Researcher: A lysine on a target loop offers a positive charge in a site otherwise rich in leucine and valine. The target is a DUF1893 domain-containing protein from Atopobiaceae, possibly a single domain of it, and the binder is a nanobody, numbered sequentially.

Target: MWSRSMVGTSTPATSDADMARARELLLAGGTTVAAVKGDVVLTSMEKGVRPLMKWVSRGISLEGFSVADKVVGKAPALLYCLLRARAVYAPVMSLPAKKMLEERGIAVSYDVGVNQVLNARRTGQCPVDASVADIDNPEAGLEAIGKCLERLAGTGGPAASHQ

Starting nanobody: QVQLQESGGGLVQAGGSLRLSCAVSGITVDDTNMYWYRQAPGKQRELVAIIFPLGSTGYADSAKGRFTISRDNTKNTVYLQMDNLKPEDTAVYYCNADYDSISYWGQGTQVTVSS

Folding the sequences together gives this model.
């Protein structure tokens, strides 16, 4: 007779050393994202999805990388799926982002979960996350994010971000 | 220049309460997200609470129902009310803000909860 209760949720399954290094780098000031795989380190101080968009455009792969990112909404999550990150930690993560990452087998950890990422100075949802709210395909998400960023740059207004 | 100064830490018995304060200069406390982090001995710094510019809040699971983040715009100060404290809440608590692509941190204030 067997009976297994499978009530558990996904827990982080990252290399402790790589993720610990990534989290340390994230909080050292000025860094918005840090990705670590052994001795290989990628960091950026740019806001929002911009560093991720650059990494995608440069053909960078995050396979095997542990990533710490200050705020992860659905748009960054779709990009981490394209980049093939092994694990993502964020101090702040949205529930749609968590779902997206877990569905693609990316290990997820976070400190504070939120229903959606809001920008720091506005009451609405981050417009980049809004642009992908109904998109679950990462390649379609990349296209939508790119168009959203072009519109934001064309208006001259403050860049929306996951701050 | 943005500066953050924490105060209000100390020694308290389990079940007790403390209120932490973060005095802010160089920005107003409703201009950006304001955060409380903590770092326990031997652990990495973790986010405990966030307050957004228009006043909504978020909490780590370990803090929900016991901790309340708030602010006073006239004093330009952010607070963390900590109730029903447990020994596992023992940590250095840090106030943090990200403003204009720079991350600002206070010096930290020690909270010690004895059993």
């Amino acid at each position: 007779m067997w009976s297994r209760s499978m009530v558990g949720t996904s827990t982080p399954a990252t290399s402790d050393a790589d993720m610990a290094r990534a989290r340390e780098l994230l909080l050292a000031g000025g860094t918005t994202v840090a990705a670590v795989k052994g001795d290989v380190v990628l960091t950026s101080m740019e806001k929002g999805v911009r560093p991720l968009m650059k990494w995608v455009s440069r053909g960078i792969s995050l396979e095997g990388f542990s990533v710490a990112d200050k705020v992860v909404g659905k748009a960054p999550a779709l990009l981490y799926c394209l980049l093939r990150a092994r694990a993502v930690y964020a101090p702040v993560m949205s529930l749609p982002a968590k779902k997206m990452l877990e569905e693609r087998g990316i290990a997820v950890s976070y400190d504070v979960g939120v229903n959606q990422v809001l920008n720091a100075r506005r009451t609405g949802q981050c417009p980049v996350d809004a642009s992908v709210a109904d998109i679950d395909n990462p390649e379609a998400g990349l296209e939508a994010i790119g168009k959203c960023l072009e519109r934001l740059a064309g208006t001259g207004g403050p860049a929306a971000s996951h701050q | 220049q943005v500066q953050l100064q924490e105060s209000g830490g100390g020694l308290v018995q389990a079940g007790g309460s403390l209120r932490l304060s973060c005095a802010v200069s160089g920005i107003t406390v409703d201009d950006t997200n304001m955060y409380w982090y903590r770092q326990a001995p031997g652990k990495q710094r973790e986010l405990v609470a966030i307050i957004f510019p228009l006043g909504s809040t978020g909490y780590a699971d370990s803090a929900k129902g016991r901790f309340t983040i708030s602010r006073d715009n006239t004093k330009n100060t952010v607070y963390l009310q900590m109730d029903n404290l447990k020994p596992e809440d023992t940590a250095v608590y840090y106030c943090n803000a990200d403003y204009d692509s720079i991350s600002y941190w206070g010096q930290g204030t020690q909270v010690t909860v004895s059993s």

How do they meet?

Modeller: All structures and outcomes here are computed, and none is measured. That lysine, Lys70, forms a salt bridge with Asp98 in the binder's CDR3. The binder's framework supplies much of the rest: Tyr37 and Trp105 rest on target Leu27, Gln44 and Arg45 meet the helix at target Ala20 and Arg23, and Leu47 lies against target Pro91, Asp111 and Val112.

Researcher: What does Asp100Gln do in the binder's CDR3?

Modeller: It is predicted to bind far worse. Asp100 has no stable contact with the target, yet the variant cannot be placed reliably. The lost charge might matter, but the contacts offer no explanation.

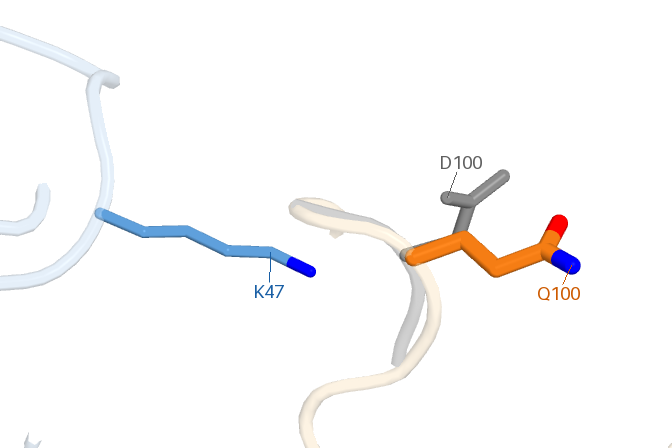
Asp100Gln overlaid on the earlier pose near target Lys47, with the old side chain gray, the new one orange and target residues blue. These views use one predicted model apiece and draw its polar contacts as dashes; the text goes by what most predictions agree on, which may be fewer bonds.

Researcher: And Tyr59Asn, in CDR2?

Modeller: Predicted affinity falls. Tyr59 only grazes target Asp111 and Val112, but the smaller, polar asparagine leaves the pose uncertain. The ring may help support this edge of the binder.

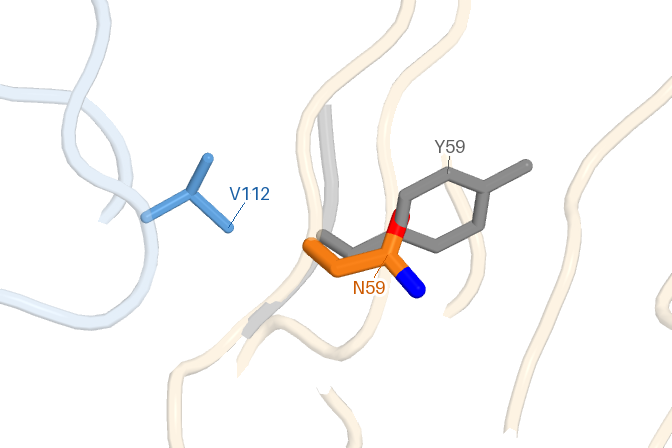
Tyr59Asn beside target Val112.

Researcher: What about Asp31Glu in CDR1, Ser56Asp in CDR2 and Ile102Gly in CDR3 together?

Modeller: The combination is predicted to diminish binding. Asp31 brushes target Ala120 and Arg121, Ser56 brushes target Leu118, and Ile102 has no lasting contact. No dependable pose emerges, and the three effects cannot be separated.

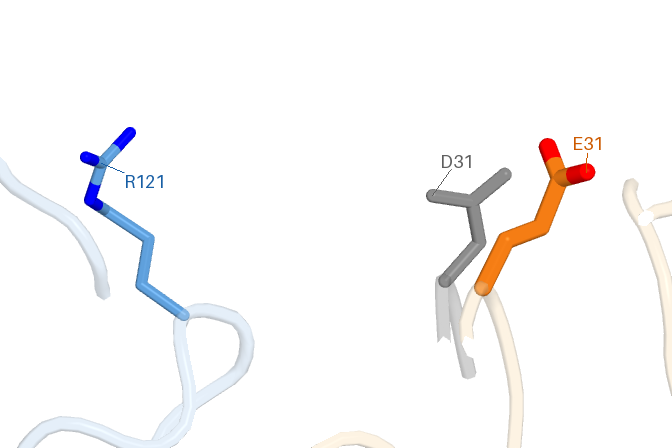
Asp31Glu near target Arg121.

Researcher: How does Gly58Ser fare in CDR2?

Modeller: It is predicted to bind better and becomes the current lead. Glycine skims target Val112, and serine also reaches Val114 lightly. Elsewhere, binder Trp105 gains a hydrogen bond to the backbone of target Leu27, while Gln44 loses its bond to target Ala20, and Pro53 and Leu54 stop packing on target Ala120 and Thr123. The benefit may come from this resettling.

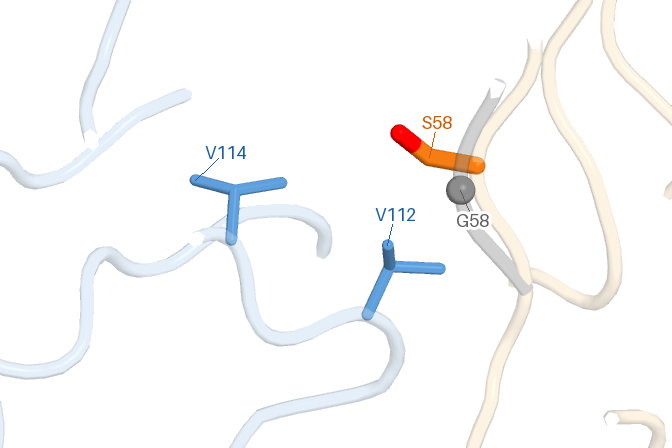
Gly58Ser with target Val112 and Val114.

Researcher: With Ser58 carried forward, what happens with Phe52Arg in CDR2?

Modeller: Predicted affinity falls steeply. Phe52 lies against target Arg122, and the variant has no reliable pose. Arginine removes the aromatic ring and would bring positive charges together, either of which could be costly.

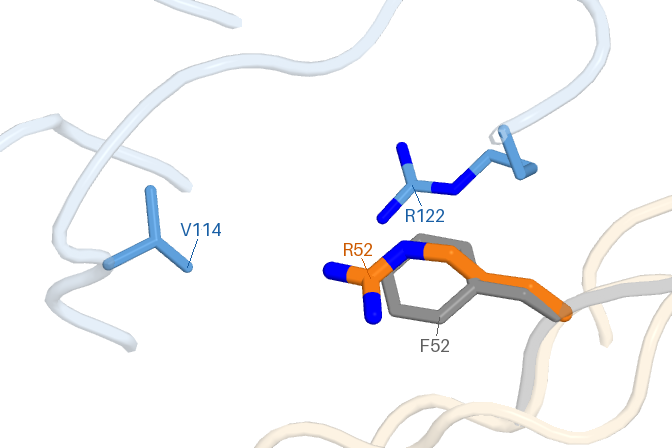
Phe52Arg overlaid on the earlier pose, with target Val114 and Arg122.

Researcher: And Leu54Trp in CDR2 with Asp98Gln and Ser103Tyr in CDR3?

Modeller: That variant is predicted to bind much worse. It adopts a different pose. Position 54 moves from the fringe of target Arg121 and Arg122 onto Arg50, Met53 and Leu149, and position 103 leaves target Gly29 and Lys70 for Pro158. Neutral Gln98 loses the salt bridge. The new packing apparently fails to replace the original interface.

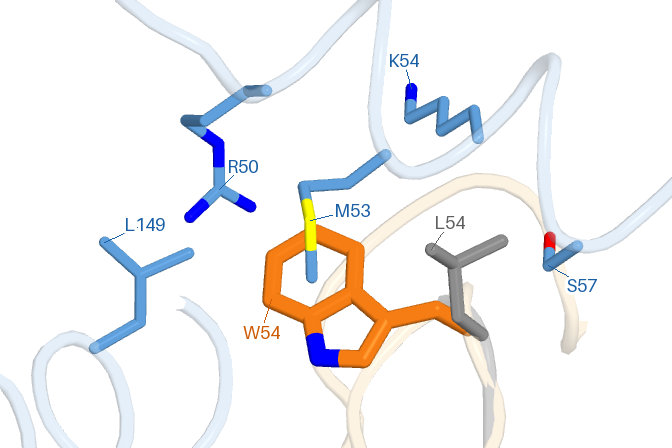
Leu54Trp with the old binder overlaid on the new pose, near target Arg50, Met53 and Leu149.

Researcher: What of Phe52Val, Ser58Trp and Asp98Ser?

Modeller: Together they are predicted to diminish binding greatly. No convincing pose remains. They remove the ring beside target Arg122, add bulk near Val112 and Val114, and take away the charge paired with Lys70. Any of these could contribute.

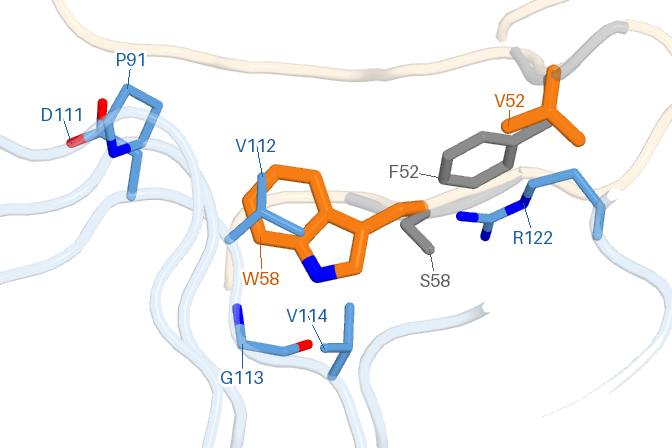
Ser58Trp and Phe52Val overlaid on the earlier pose, near target Val112, Val114 and Arg122.

Researcher: How about Ser103Ala alone?

Modeller: Predicted affinity falls. Like serine, alanine sits at the margin of target Gly29 and Lys70, and it also grazes Leu27. Binder Gln44 even regains its hydrogen bond to target Ala20. The hydroxyl may suit this spot, though the contacts do not show why.

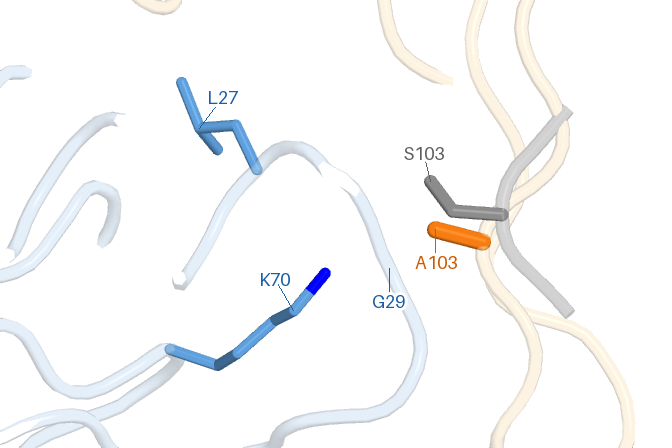
Ser103Ala among target Leu27, Gly29 and Lys70.

Researcher: And Ile50Pro, in CDR2?

Modeller: Predicted binding is about the same, so the current lead stays. Isoleucine lightly touches target Val92 and Val112, whereas proline packs against Val112. Both are nonpolar, which may explain the tolerance.

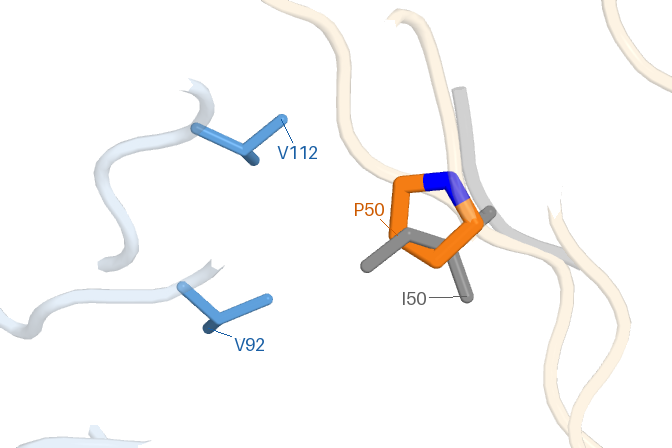
Ile50Pro facing target Val92 and Val112.

Researcher: What do Tyr59Lys, Asp98Glu and Ser103Leu do together?

Modeller: They are predicted to make binding far worse. The pose becomes unreliable. Glutamate keeps the charge that pairs with target Lys70 but lengthens its reach, leucine adds bulk near that lysine, and the ring by target Val112 disappears. No single substitution can be blamed.

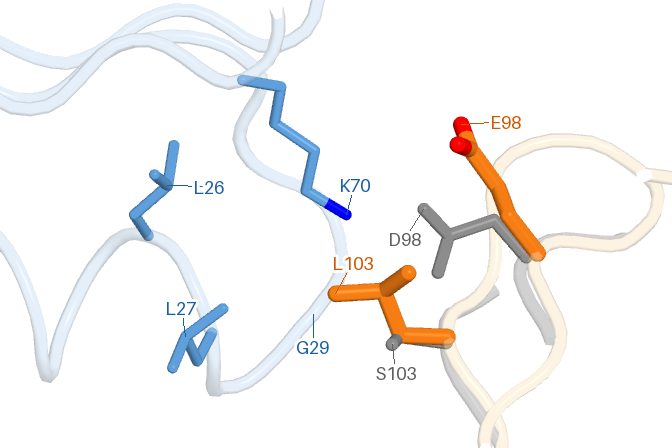
Ser103Leu and Asp98Glu overlaid on the earlier pose, near target Leu27, Gly29 and Lys70.

Researcher: What about Thr32Asn in CDR1, with Leu54Asn and Ser58Gly?

Modeller: Predicted affinity rises, and this becomes the current lead. The pose shifts. Position 32, previously without a stable contact, grazes target Ala120, position 54 moves from target Arg121 and Arg122 toward Leu118, and the restored Gly58 skims only target Val112.

Elsewhere, binder Phe52 gains packing on target Val114 and Tyr37 on target Pro91, while Gln44 again bonds to target Ala20. Binder Arg45 loses its packing on target Leu27, and Trp105 its hydrogen bond there. The new seating may explain the gain, which belongs to the three substitutions as a set.

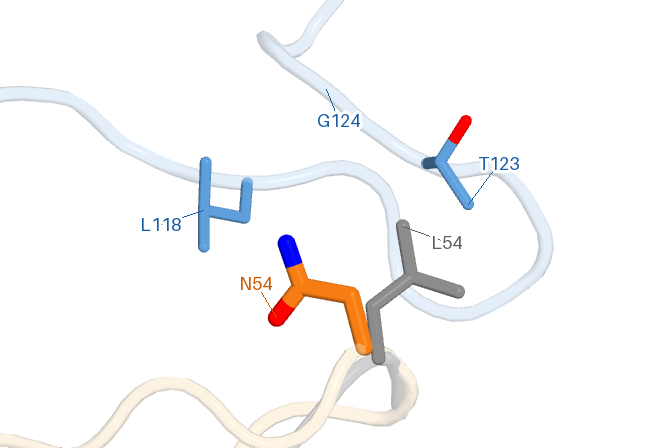
Leu54Asn with the old binder overlaid on the new pose, near target Leu118, Thr123 and Gly124.

Researcher: On that lead, how does Phe52Met do?

Modeller: It is predicted to bind worse. Phenylalanine now spans target Val114 and Leu118, while methionine keeps only Leu118. A flexible chain seems to cover this nonpolar patch less well than a flat ring.

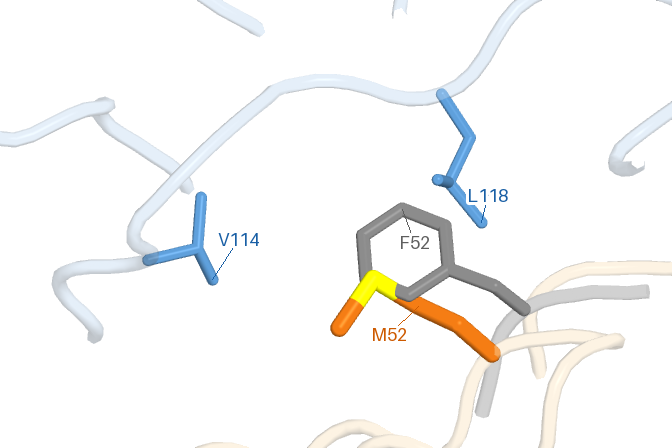
Phe52Met with target Val114 and Leu118.

Researcher: And Asn33Ile, in CDR1?

Modeller: That is predicted to diminish binding. Asparagine just reaches target Ala120, and isoleucine makes no persistent contact. It may add a nonpolar side chain with nothing to bury against.

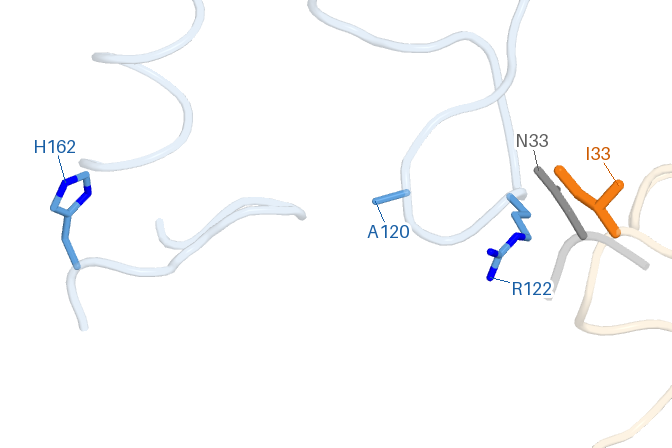
Asn33Ile near target Ala120, Arg122 and His162.

Researcher: What happens with Phe52Leu?

Modeller: Predicted affinity drops sharply. Leucine holds target Leu118 but loses Val114, and binder Tyr37 and Pro53 lose their packing on target Pro91 and Ala120. New hydrogen bonds, from binder Asn33 to target Arg122 and binder Trp105 to target Leu27, apparently cannot compensate.

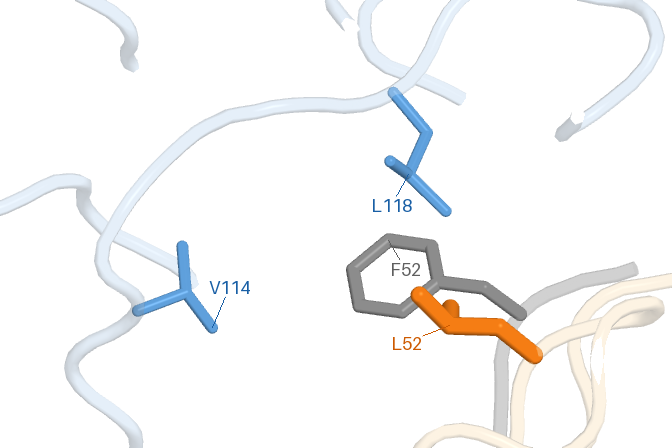
Phe52Leu with target Val114 and Leu118.

Researcher: And Ser56Glu?

Modeller: The variant is predicted to bind far worse. Serine brushes target Leu118, while glutamate finds no stable partner. A charge may be unwelcome beside that nonpolar residue, but so small a contact change hardly explains the size of the loss.

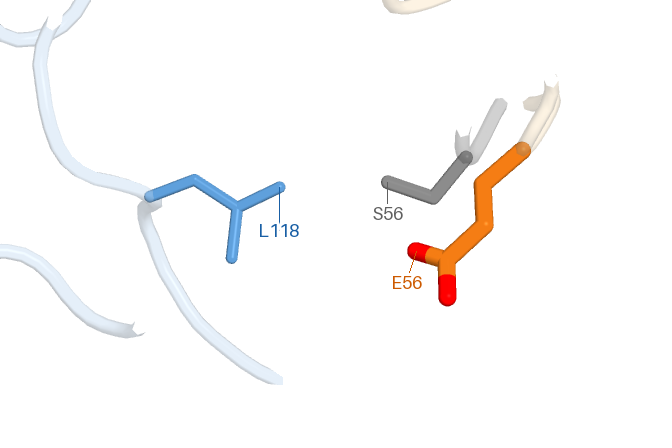
Ser56Glu near target Leu118.

Researcher: How do Phe52Arg, Pro53Val and Ser103Lys fare?

Modeller: Predicted affinity falls a long way. The variant has no trustworthy pose. It gives up the ring on target Val114 and Leu118 and the proline on Ala120, and puts a positive charge near target Lys70. Phe52Arg alone is damaging on an earlier lead, so it may account for much of this.

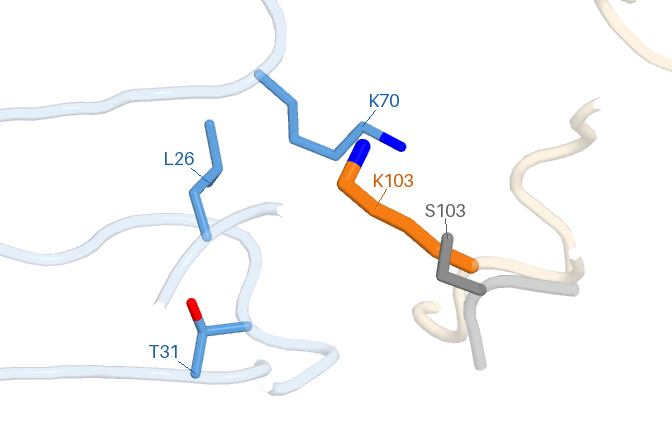
Ser103Lys overlaid on the earlier pose, near target Leu26, Thr31 and Lys70.

Researcher: What does Phe52Trp do?

Modeller: It is predicted to boost binding and becomes the current lead. Tryptophan keeps the packing on target Val114, though not on Leu118. Binder Arg45 again packs against target Leu27 and Trp105 bonds to its backbone, while binder Tyr37 leaves target Pro91. The broader ring may hold Val114 while letting the framework settle against the helix.

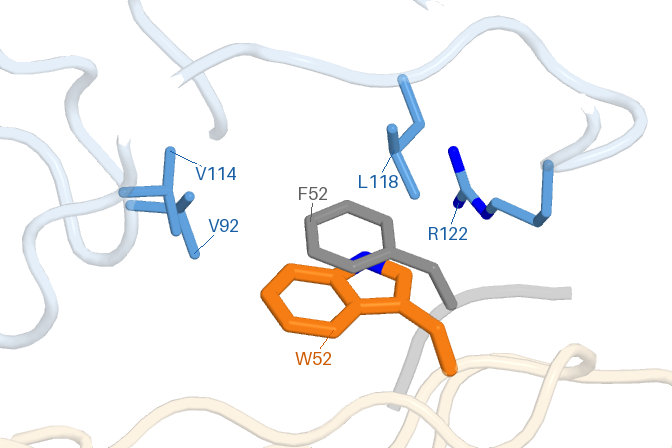
Phe52Trp among target Val92, Val114, Leu118 and Arg122.

Researcher: Which design is best overall?

Modeller: The one carrying Thr32Asn, Phe52Trp and Leu54Asn, with Gly58 as at the start. It is predicted to bind far better than the starting nanobody, and its interface is modelled with confidence.

Final nanobody: QVQLQESGGGLVQAGGSLRLSCAVSGITVDDNNMYWYRQAPGKQRELVAIIWPNGSTGYADSAKGRFTISRDNTKNTVYLQMDNLKPEDTAVYYCNADYDSISYWGQGTQVTVSS

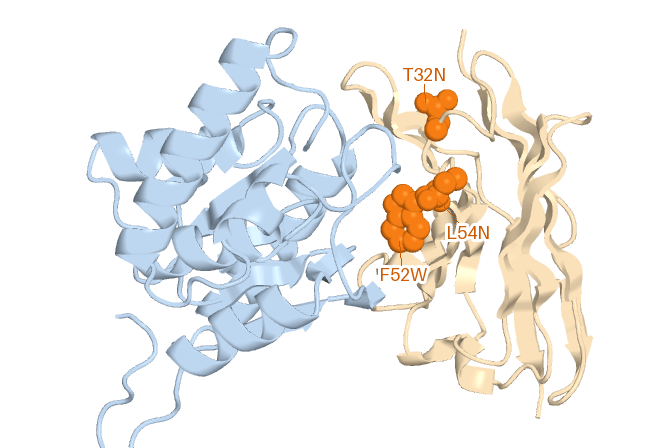
The final complex, with the target pale blue, the binder pale orange and side chains that differ from the start as orange spheres.

Researcher: So what does this target want from a binder?

Modeller: The predictions favor a large aromatic side chain at binder position 52, against target Val114, with tryptophan ahead of phenylalanine. Around it, the framework carries much of the interface. Binder Tyr37, Arg45 and Trp105 surround target Leu27, Gln44 rests on target Ala20 and Arg23, and nonpolar Leu47 covers target Pro91, Asp111 and Val112. Backbone hydrogen bonds tie binder Arg45 to target Arg23 and Leu47 to target Asp111. These positions are never varied, nor is binder Glu46, whose charge sits close to that of target Asp111.

The predictions also favor keeping binder Asp98 opposite target Lys70, although it only changes alongside other substitutions. Lightly engaged binder positions matter too: Asn33, Ser56, Tyr59, Asp100 and Ser103 each do better than the single replacement tried. The choices to avoid are methionine, leucine or arginine at binder position 52, and glutamate at 56, beside the target's nonpolar Leu118.